# Editing a minibinder against a transglycosylase SLT domain

A phenylalanine on a strand marks this site on transglycosylase SLT domain 1 from Desulfoluna butyratoxydans. The binder has 91 residues. All structures and outcomes are computed, reflecting predicted interface quality without experimental support.

Target: MTTNLIEKITIFARKHSLPPEIVYGVCVQESRLIPIAARFEPGYRWLYKVEEVCPPLCSKATEKNLQMTSFGLMQVMGAVYREYGYKGWLTALFNDTESQLEYGCRHLARKVKKYGLNEGILAYNAGSPRKNASGRYVNEDYLKNILRHSLSFKN

Starting binder: KKFELVIDDDGDYDPLMKIYKYLKKKSGDDESEELDKLLKKLFEKLKKLYKKREYIRDDDDDDDDDDEVEDEIIQVIINIIALLAKLGANQ

The two are predicted to dock like this:
Amino acid sequence: MTTNLIEKITIFARKHSLPPEIVYGVCVQESRLIPIAARFEPGYRWLYKVEEVCPPLCSKATEKNLQMTSFGLMQVMGAVYREYGYKGWLTALFNDTESQLEYGCRHLARKVKKYGLNEGILAYNAGSPRKNASGRYVNEDYLKNILRHSLSFKN
Amino acid sequence: KKFELVIDDDGDYDPLMKIYKYLKKKSGDDESEELDKLLKKLFEKLKKLYKKREYIRDDDDDDDDDDEVEDEIIQVIINIIALLAKLGANQ
């Protein structure tokens, strides 16, 4: 039997100097811990070198649409996987929870390093820790939900 | 083999169904029956979306609805592929 999901989350979170309960909270919020979760984002425009990274037997239109899709436990966009050097078919991610956690934790850790923990979590979701006209973070509820989910983490 | 999987709004129902039938034939456990039920629902939804798109395309006066249907087709195809990947991993 494979290492259970909680153990994998702990391993990859620690590898990237992230609190395991925070990574768990992100997985719960983003996918409800469903590694085959996927959401196509038709408005997403930040494609990464589609013609260069498209794998064999994959059309350019397919690669584009997969780059516009968030995948798996941490709902990282396909384009972001490509920016971090993920190779092969993006649909291979559905059976690859270790890559999902590795790239998701790498991405979250980069945001956390730049902005600190709370603003890094906000930036993971919104790209940056930006505020609306009232001075509140535009996605403040995202952070609150992550922190709430983190309280359920069973070590 | 010369197999091309297309994930766009012009994606073909038949190649996905062929993969499903192949994987189902190799599977035989109860876990596969849960996936089978979900996959059948998604294939029926995809078929309905293709019919809906055909209807809208025949209507000359408004193409905005095409974008929503086409986006939903892409999402359903991705969901089918995700479940097929799970079915194949259960082998």

Initially, the binder's third helix lies against target Phe40 and extends to Asn95, while Ile7, in the binder's N-terminal loop, meets target Thr62, Asn65 and Leu66. Each design is built from and compared with the incumbent, the best so far.

## I74W+A85Q

In the third helix, binder Ile74 contacts target Phe40 and Asn65, and binder Ala85 makes a backbone hydrogen bond to target Asn95. The predicted result is a large setback. No reliable placement emerges. Both replacements add bulk and may crowd the interface, although their effects cannot be separated.

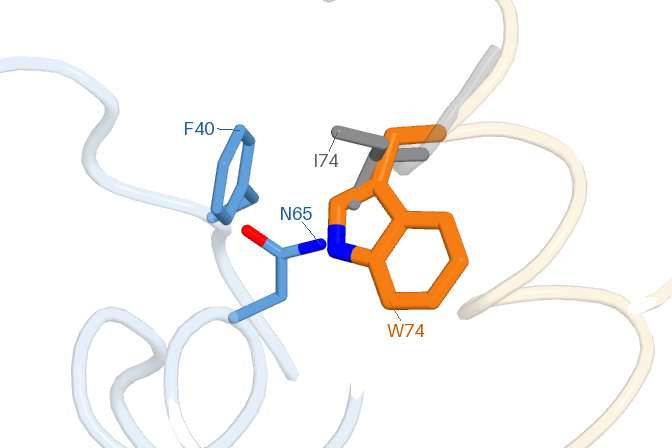
I74W overlaid on the earlier pose near target Phe40 and Asn65, with the old side chain gray, the new one orange and target residues blue. These views use one predicted model apiece and draw its polar contacts as dashes; the discussion ignores those that don't recur across predictions.

## F3M+D71Y

Binder Phe3 grazes target Leu57 from the loop, while helical Asp71 rests against target Phe40 and Pro42. The substitutions are roughly neutral for predicted affinity and are not retained. Met3 has no persistent contact and Tyr71 keeps both partners, suggesting that position 71 accommodates a ring without obvious benefit.

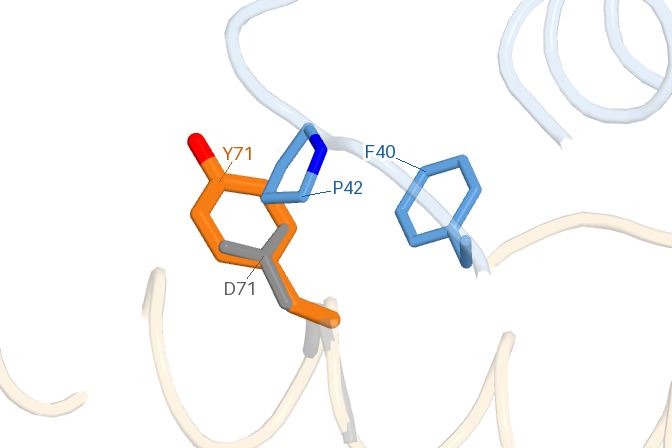
D71Y beside target Phe40 and Pro42.

## E4G+Q75L+I81V+A82V

Binder Glu4 brushes target Leu57 and Ser59. In the helix, Gln75 lies against target Phe40 and hydrogen-bonds to its backbone and that of Ala38; binder Ile81 and Ala82 meet target Thr91 and Phe94, respectively. Bearing these edits, the binder is predicted to bind far less strongly, and its position becomes uncertain. Leucine cannot reproduce glutamine's side-chain hydrogen bonds, a plausible but unisolated cause.

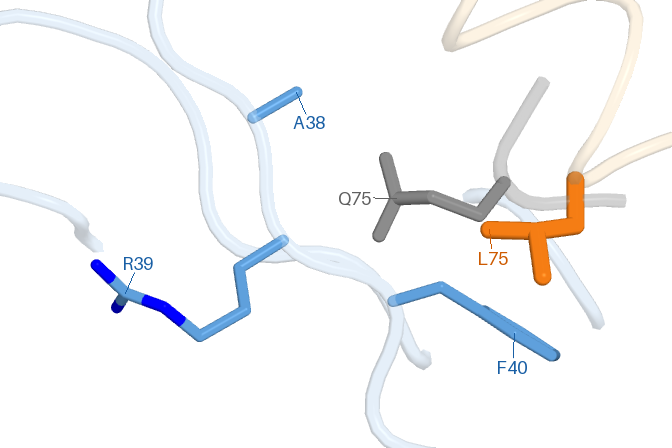
Q75L beside target Ala38, Arg39 and Phe40.

## D8E+D71L+I74V+I78K

Binder Asp8 lightly touches target Ala61 and Asn65. Binder Asp71, Ile74 and Ile78 all contact target Phe40, with Ile78 also reaching Thr69. In summary, the prediction is a major setback, with no dependable binding geometry. Shortening Ile74 and introducing a charge at 78 may disrupt the nonpolar packing around that ring.

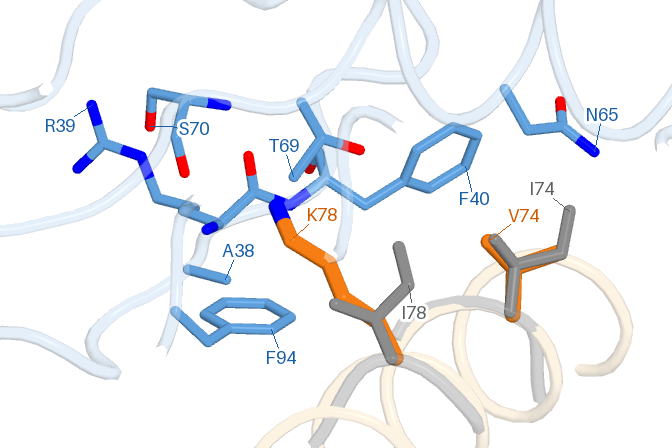
I78K and I74V overlaid on the earlier pose, near target residues including Phe40, Asn65 and Thr69.

## E44K+V76T

Binder Glu44, in the second helix, and Val76, in the third, lack lasting target contacts. The edits leave predicted affinity essentially unchanged and are set aside. Neither new residue engages the target, which probably explains the tolerance for a charge reversal and an added hydroxyl.

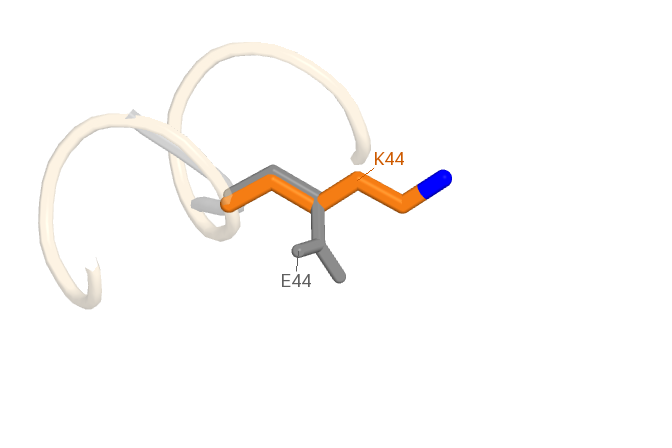
E44K, with no target residue near enough to draw.

## E4S+I78T+I81F+A85S

Binder Glu4 is peripheral, whereas Ile78 contacts target Phe40 and Thr69, Ile81 meets target Thr91, and Ala85 bonds through its backbone to target Asn95. With these edits, modelled binding is much weaker and no trustworthy pose remains. Threonine offers less nonpolar surface and phenylalanine needs more room, so either could upset the helix's fit.

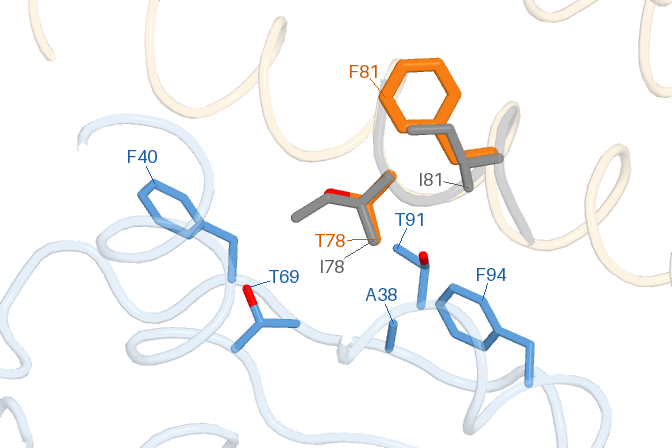
I78T and I81F overlaid on the earlier pose near target Ala38, Phe40, Thr69, Thr91 and Phe94.

## I74L+A82V

Binder Ile74 sits against target Phe40 and Asn65, and binder Ala82 against target Phe94. The computed outcome is a severe setback, leaving the complex poorly defined. Both edits preserve nonpolar character, so shape is the likelier problem: leucine moves a branch, and valine adds bulk near the backbone.

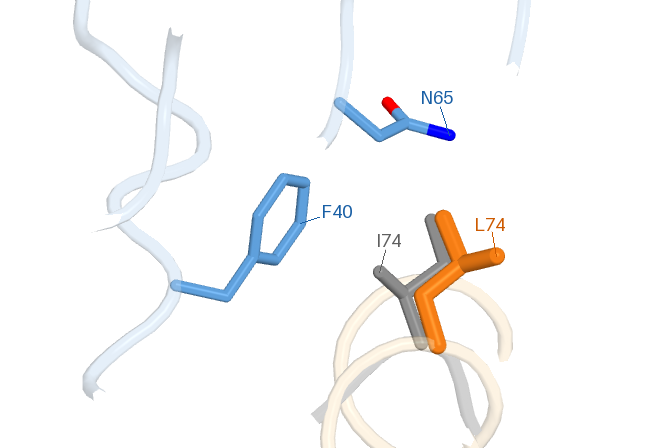
I74L overlaid on the earlier pose near target Phe40 and Asn65.

## D8E+A82E

Binder Asp8 skims target Ala61 and Asn65, while Ala82 presents a methyl group to target Phe94. The substitutions sharply reduce predicted affinity, and no credible pose is found. A larger, charged residue may fit poorly beside that aromatic ring, though D8E could also contribute.

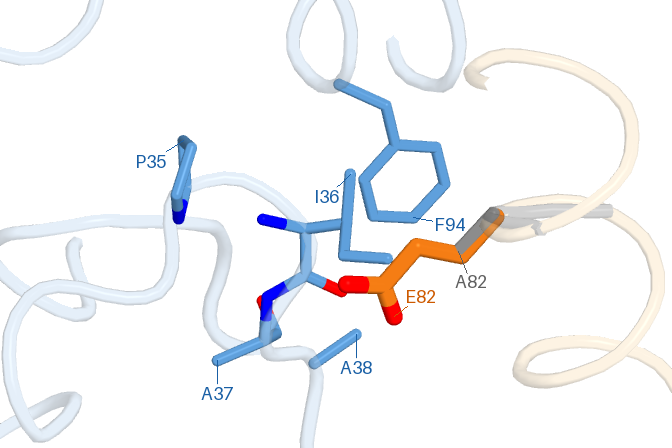
A82E overlaid on the earlier pose near target Pro35, Ile36, Ala37, Ala38 and Phe94.

## V6E+D71N

Binder Val6 makes glancing contact with target Thr62 from the loop, and Asp71 adjoins target Phe40 and Pro42. Bearing both edits, the binder is expected to bind more strongly and becomes the incumbent. Glu6 brushes target Leu57, Cys58, Ser59 and Trp89, while Asn71 keeps the same partners. Removing charge beside nonpolar rings may help, but Tyr71 also removed it without evident gain, so the contacts leave the improvement unexplained.

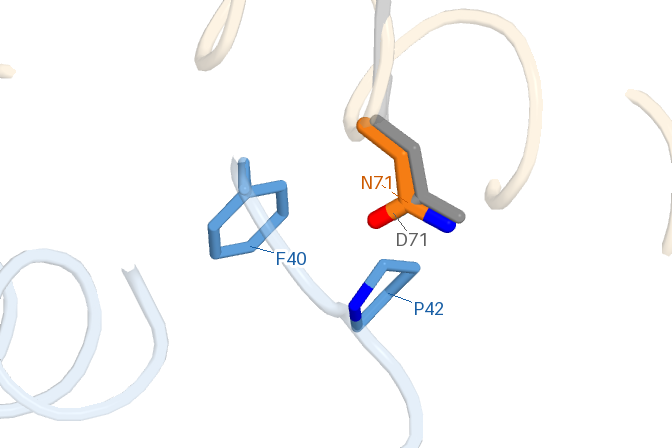
D71N beside target Phe40 and Pro42.

## E33K+D36S

Binder Glu33 and Asp36 occupy the second helix, with no stable target contact. The prediction amounts to a neutral change, and the incumbent stands. Both positions stay off the interface. Binder Lys86 loses contact with target Ile36, apparently at little cost.

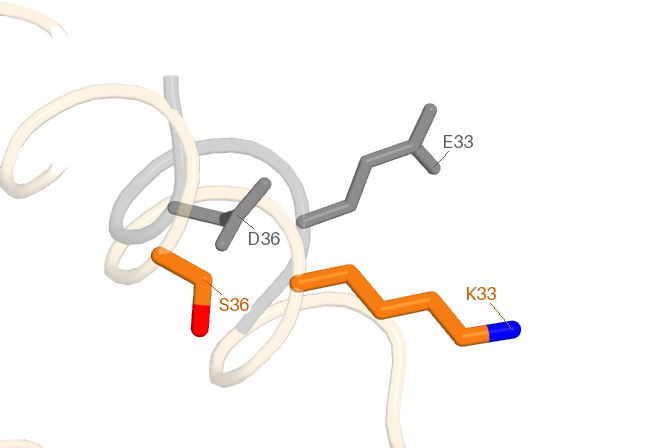
E33K and D36S, with no target residue near enough to draw.

## I7M+N71M+I78M+L83Y

Binder Ile7 contacts target Thr62 and Leu66, with a backbone hydrogen bond to Thr62. In the helix, Asn71 meets target Phe40 and Pro42, Ile78 meets target Thr69, and Leu83 grazes target Ile36. The edits greatly lower predicted affinity, and the binder cannot be placed reliably. Flexible methionines may reproduce isoleucine's compact packing poorly, but no single edit can be blamed.

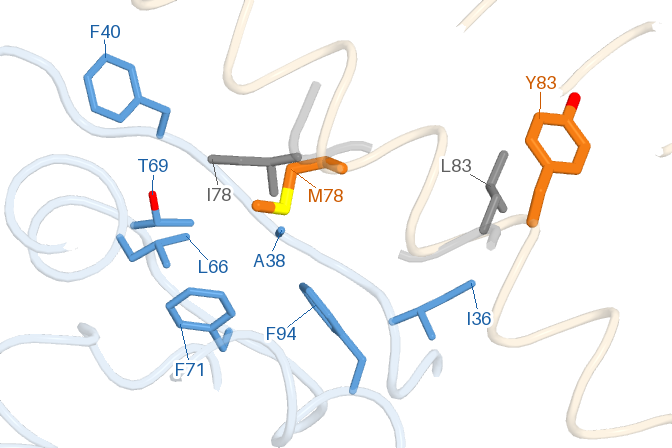
I78M and L83Y near target residues including Ile36, Phe40, Thr69 and Phe94.

## L5S+D8Q+D9L+A82G

In the binder loop, Leu5 just reaches target Trp89, while Asp8 and Asp9 now have no steady partners. Helical Ala82 contacts target Ile36 and Phe94. So edited, the binder is predicted to bind more strongly and replaces the incumbent.

The pose shifts. Binder Ser5 contacts target Thr91 and bonds to it through the backbone. Binder Gln8 lies against target Cys58 and Ser59, hydrogen-bonding to the backbones of Leu57 and Ser59 and the side chains of Ser59 and Thr62. Binder Leu9 takes over Ile7's backbone bond to target Thr62 and packs against Thr62, Asn65 and Leu66. Binder Glu6 settles against target Trp89 and Leu83 against target Ile36, while Gly82 touches its partners only faintly. The gain plausibly comes from the loop pairing a polar anchor with a nonpolar one, although the edits are not tested singly.

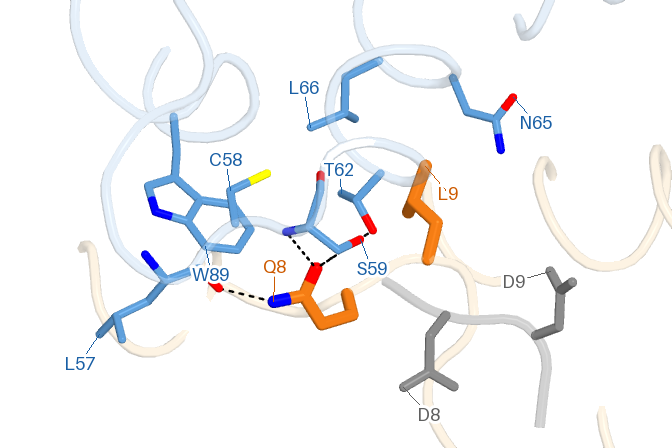
D8Q and D9L, with the old binder overlaid on the new pose, near target residues including Leu57, Ser59, Thr62 and Leu66.

## S5K+Q8Y

Binder Ser5 engages target Thr91, and Gln8 hydrogen-bonds to target Leu57, Ser59 and Thr62. The predicted result is a setback. Lys5 has no steady partner and Tyr8 only skims target Leu57. Binder Glu6 leaves target Trp89, and Leu9 leaves target Asn65. Binder Ile7, Ile78 and Lys86 gain contacts with target Trp89, Phe40 and Ile36, respectively, but these seem not to offset the lost hydrogen bonds.

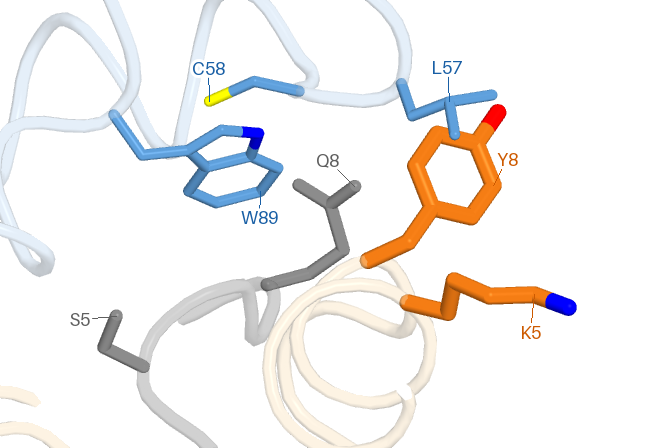
Q8Y and S5K, with the old binder overlaid on the new pose, near target Leu57, Cys58 and Trp89.

## E6V+Q8F

Binder Glu6 rests against target Trp89, and Gln8 bridges target Leu57, Ser59 and Thr62. The substitutions reduce predicted affinity. Val6 disengages, and Phe8, whose ring lacks polar groups, merely grazes glutamine's partners. Binder Ser5 also loses target Thr91 and Leu9 loses target Asn65, suggesting that the loop's contacts depend on one another.

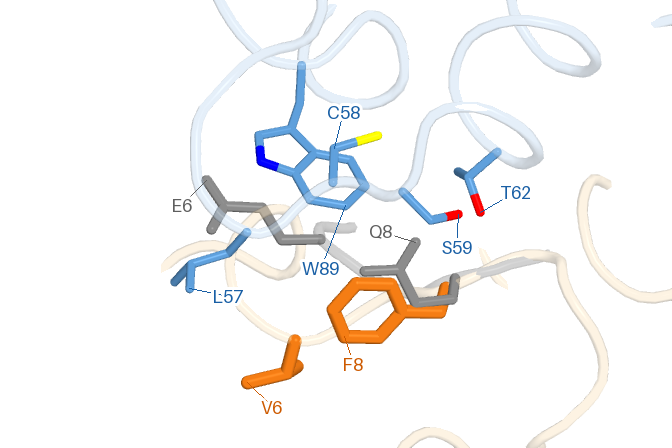
Q8F and E6V near target Leu57, Cys58, Ser59, Thr62 and Trp89.

## Q8D+D10E

Binder Gln8 bonds across the target's Leu57–Thr62 segment, while neighboring Asp10 lightly touches target Ser59 and Thr62. Bearing these edits, the binder is expected to bind less strongly. Asp8 only brushes target Thr62, and Glu10 meets target Ala61. Binder Ser5 loses target Thr91, Glu4 and Ile7 replace Glu6 at target Trp89, and Ile78 regains target Phe40. Like the aromatic replacements, aspartate lacks glutamine's amide, which may explain their shared loss of hydrogen bonds.

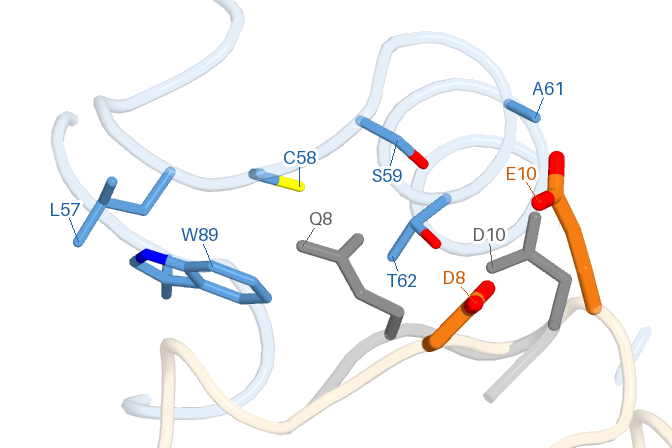
Q8D and D10E near target Leu57, Cys58, Ser59, Ala61, Thr62 and Trp89.

## What the predictions favor

The best design carries L5S+V6E+D8Q+D9L+D71N+A82G. It improves on the starting binder in the predictions, and its interface is modelled with confidence.

Final binder: KKFESEIQLDGDYDPLMKIYKYLKKKSGDDESEELDKLLKKLFEKLKKLYKKREYIRDDDDDDDDDDEVENEIIQVIINIIGLLAKLGANQ

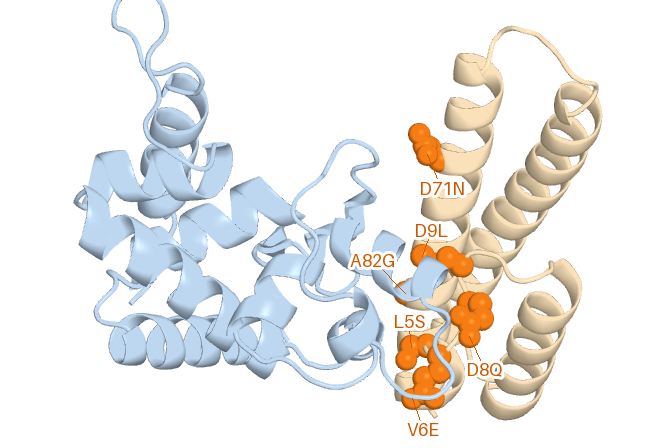
The final complex, with the target pale blue, the binder pale orange and side chains differing from the start shown as orange spheres.

Along the third helix, the predictions favor Gln75 for bonding to the target backbone at Ala38 and Phe40, and isoleucines at 74, 78 and 81 for packing against target Phe40, Thr69, Thr91 and Phe94. Small residues appear to suit binder positions 82 and 85, while Leu83 contacts target Ile36. Position 71 accepts several side chains, with asparagine retained.

In the loop, they favor Gln8's amide beside target Leu57, Ser59 and Thr62, nonpolar Leu9 against target Leu66, Ser5 at target Thr91 and Glu6 at target Trp89. They disfavor aromatic or acidic residues at binder position 8, enlargement at 82, and reshaping the helix's contacting isoleucines. Because every design combines edits, these position-specific preferences remain inferences.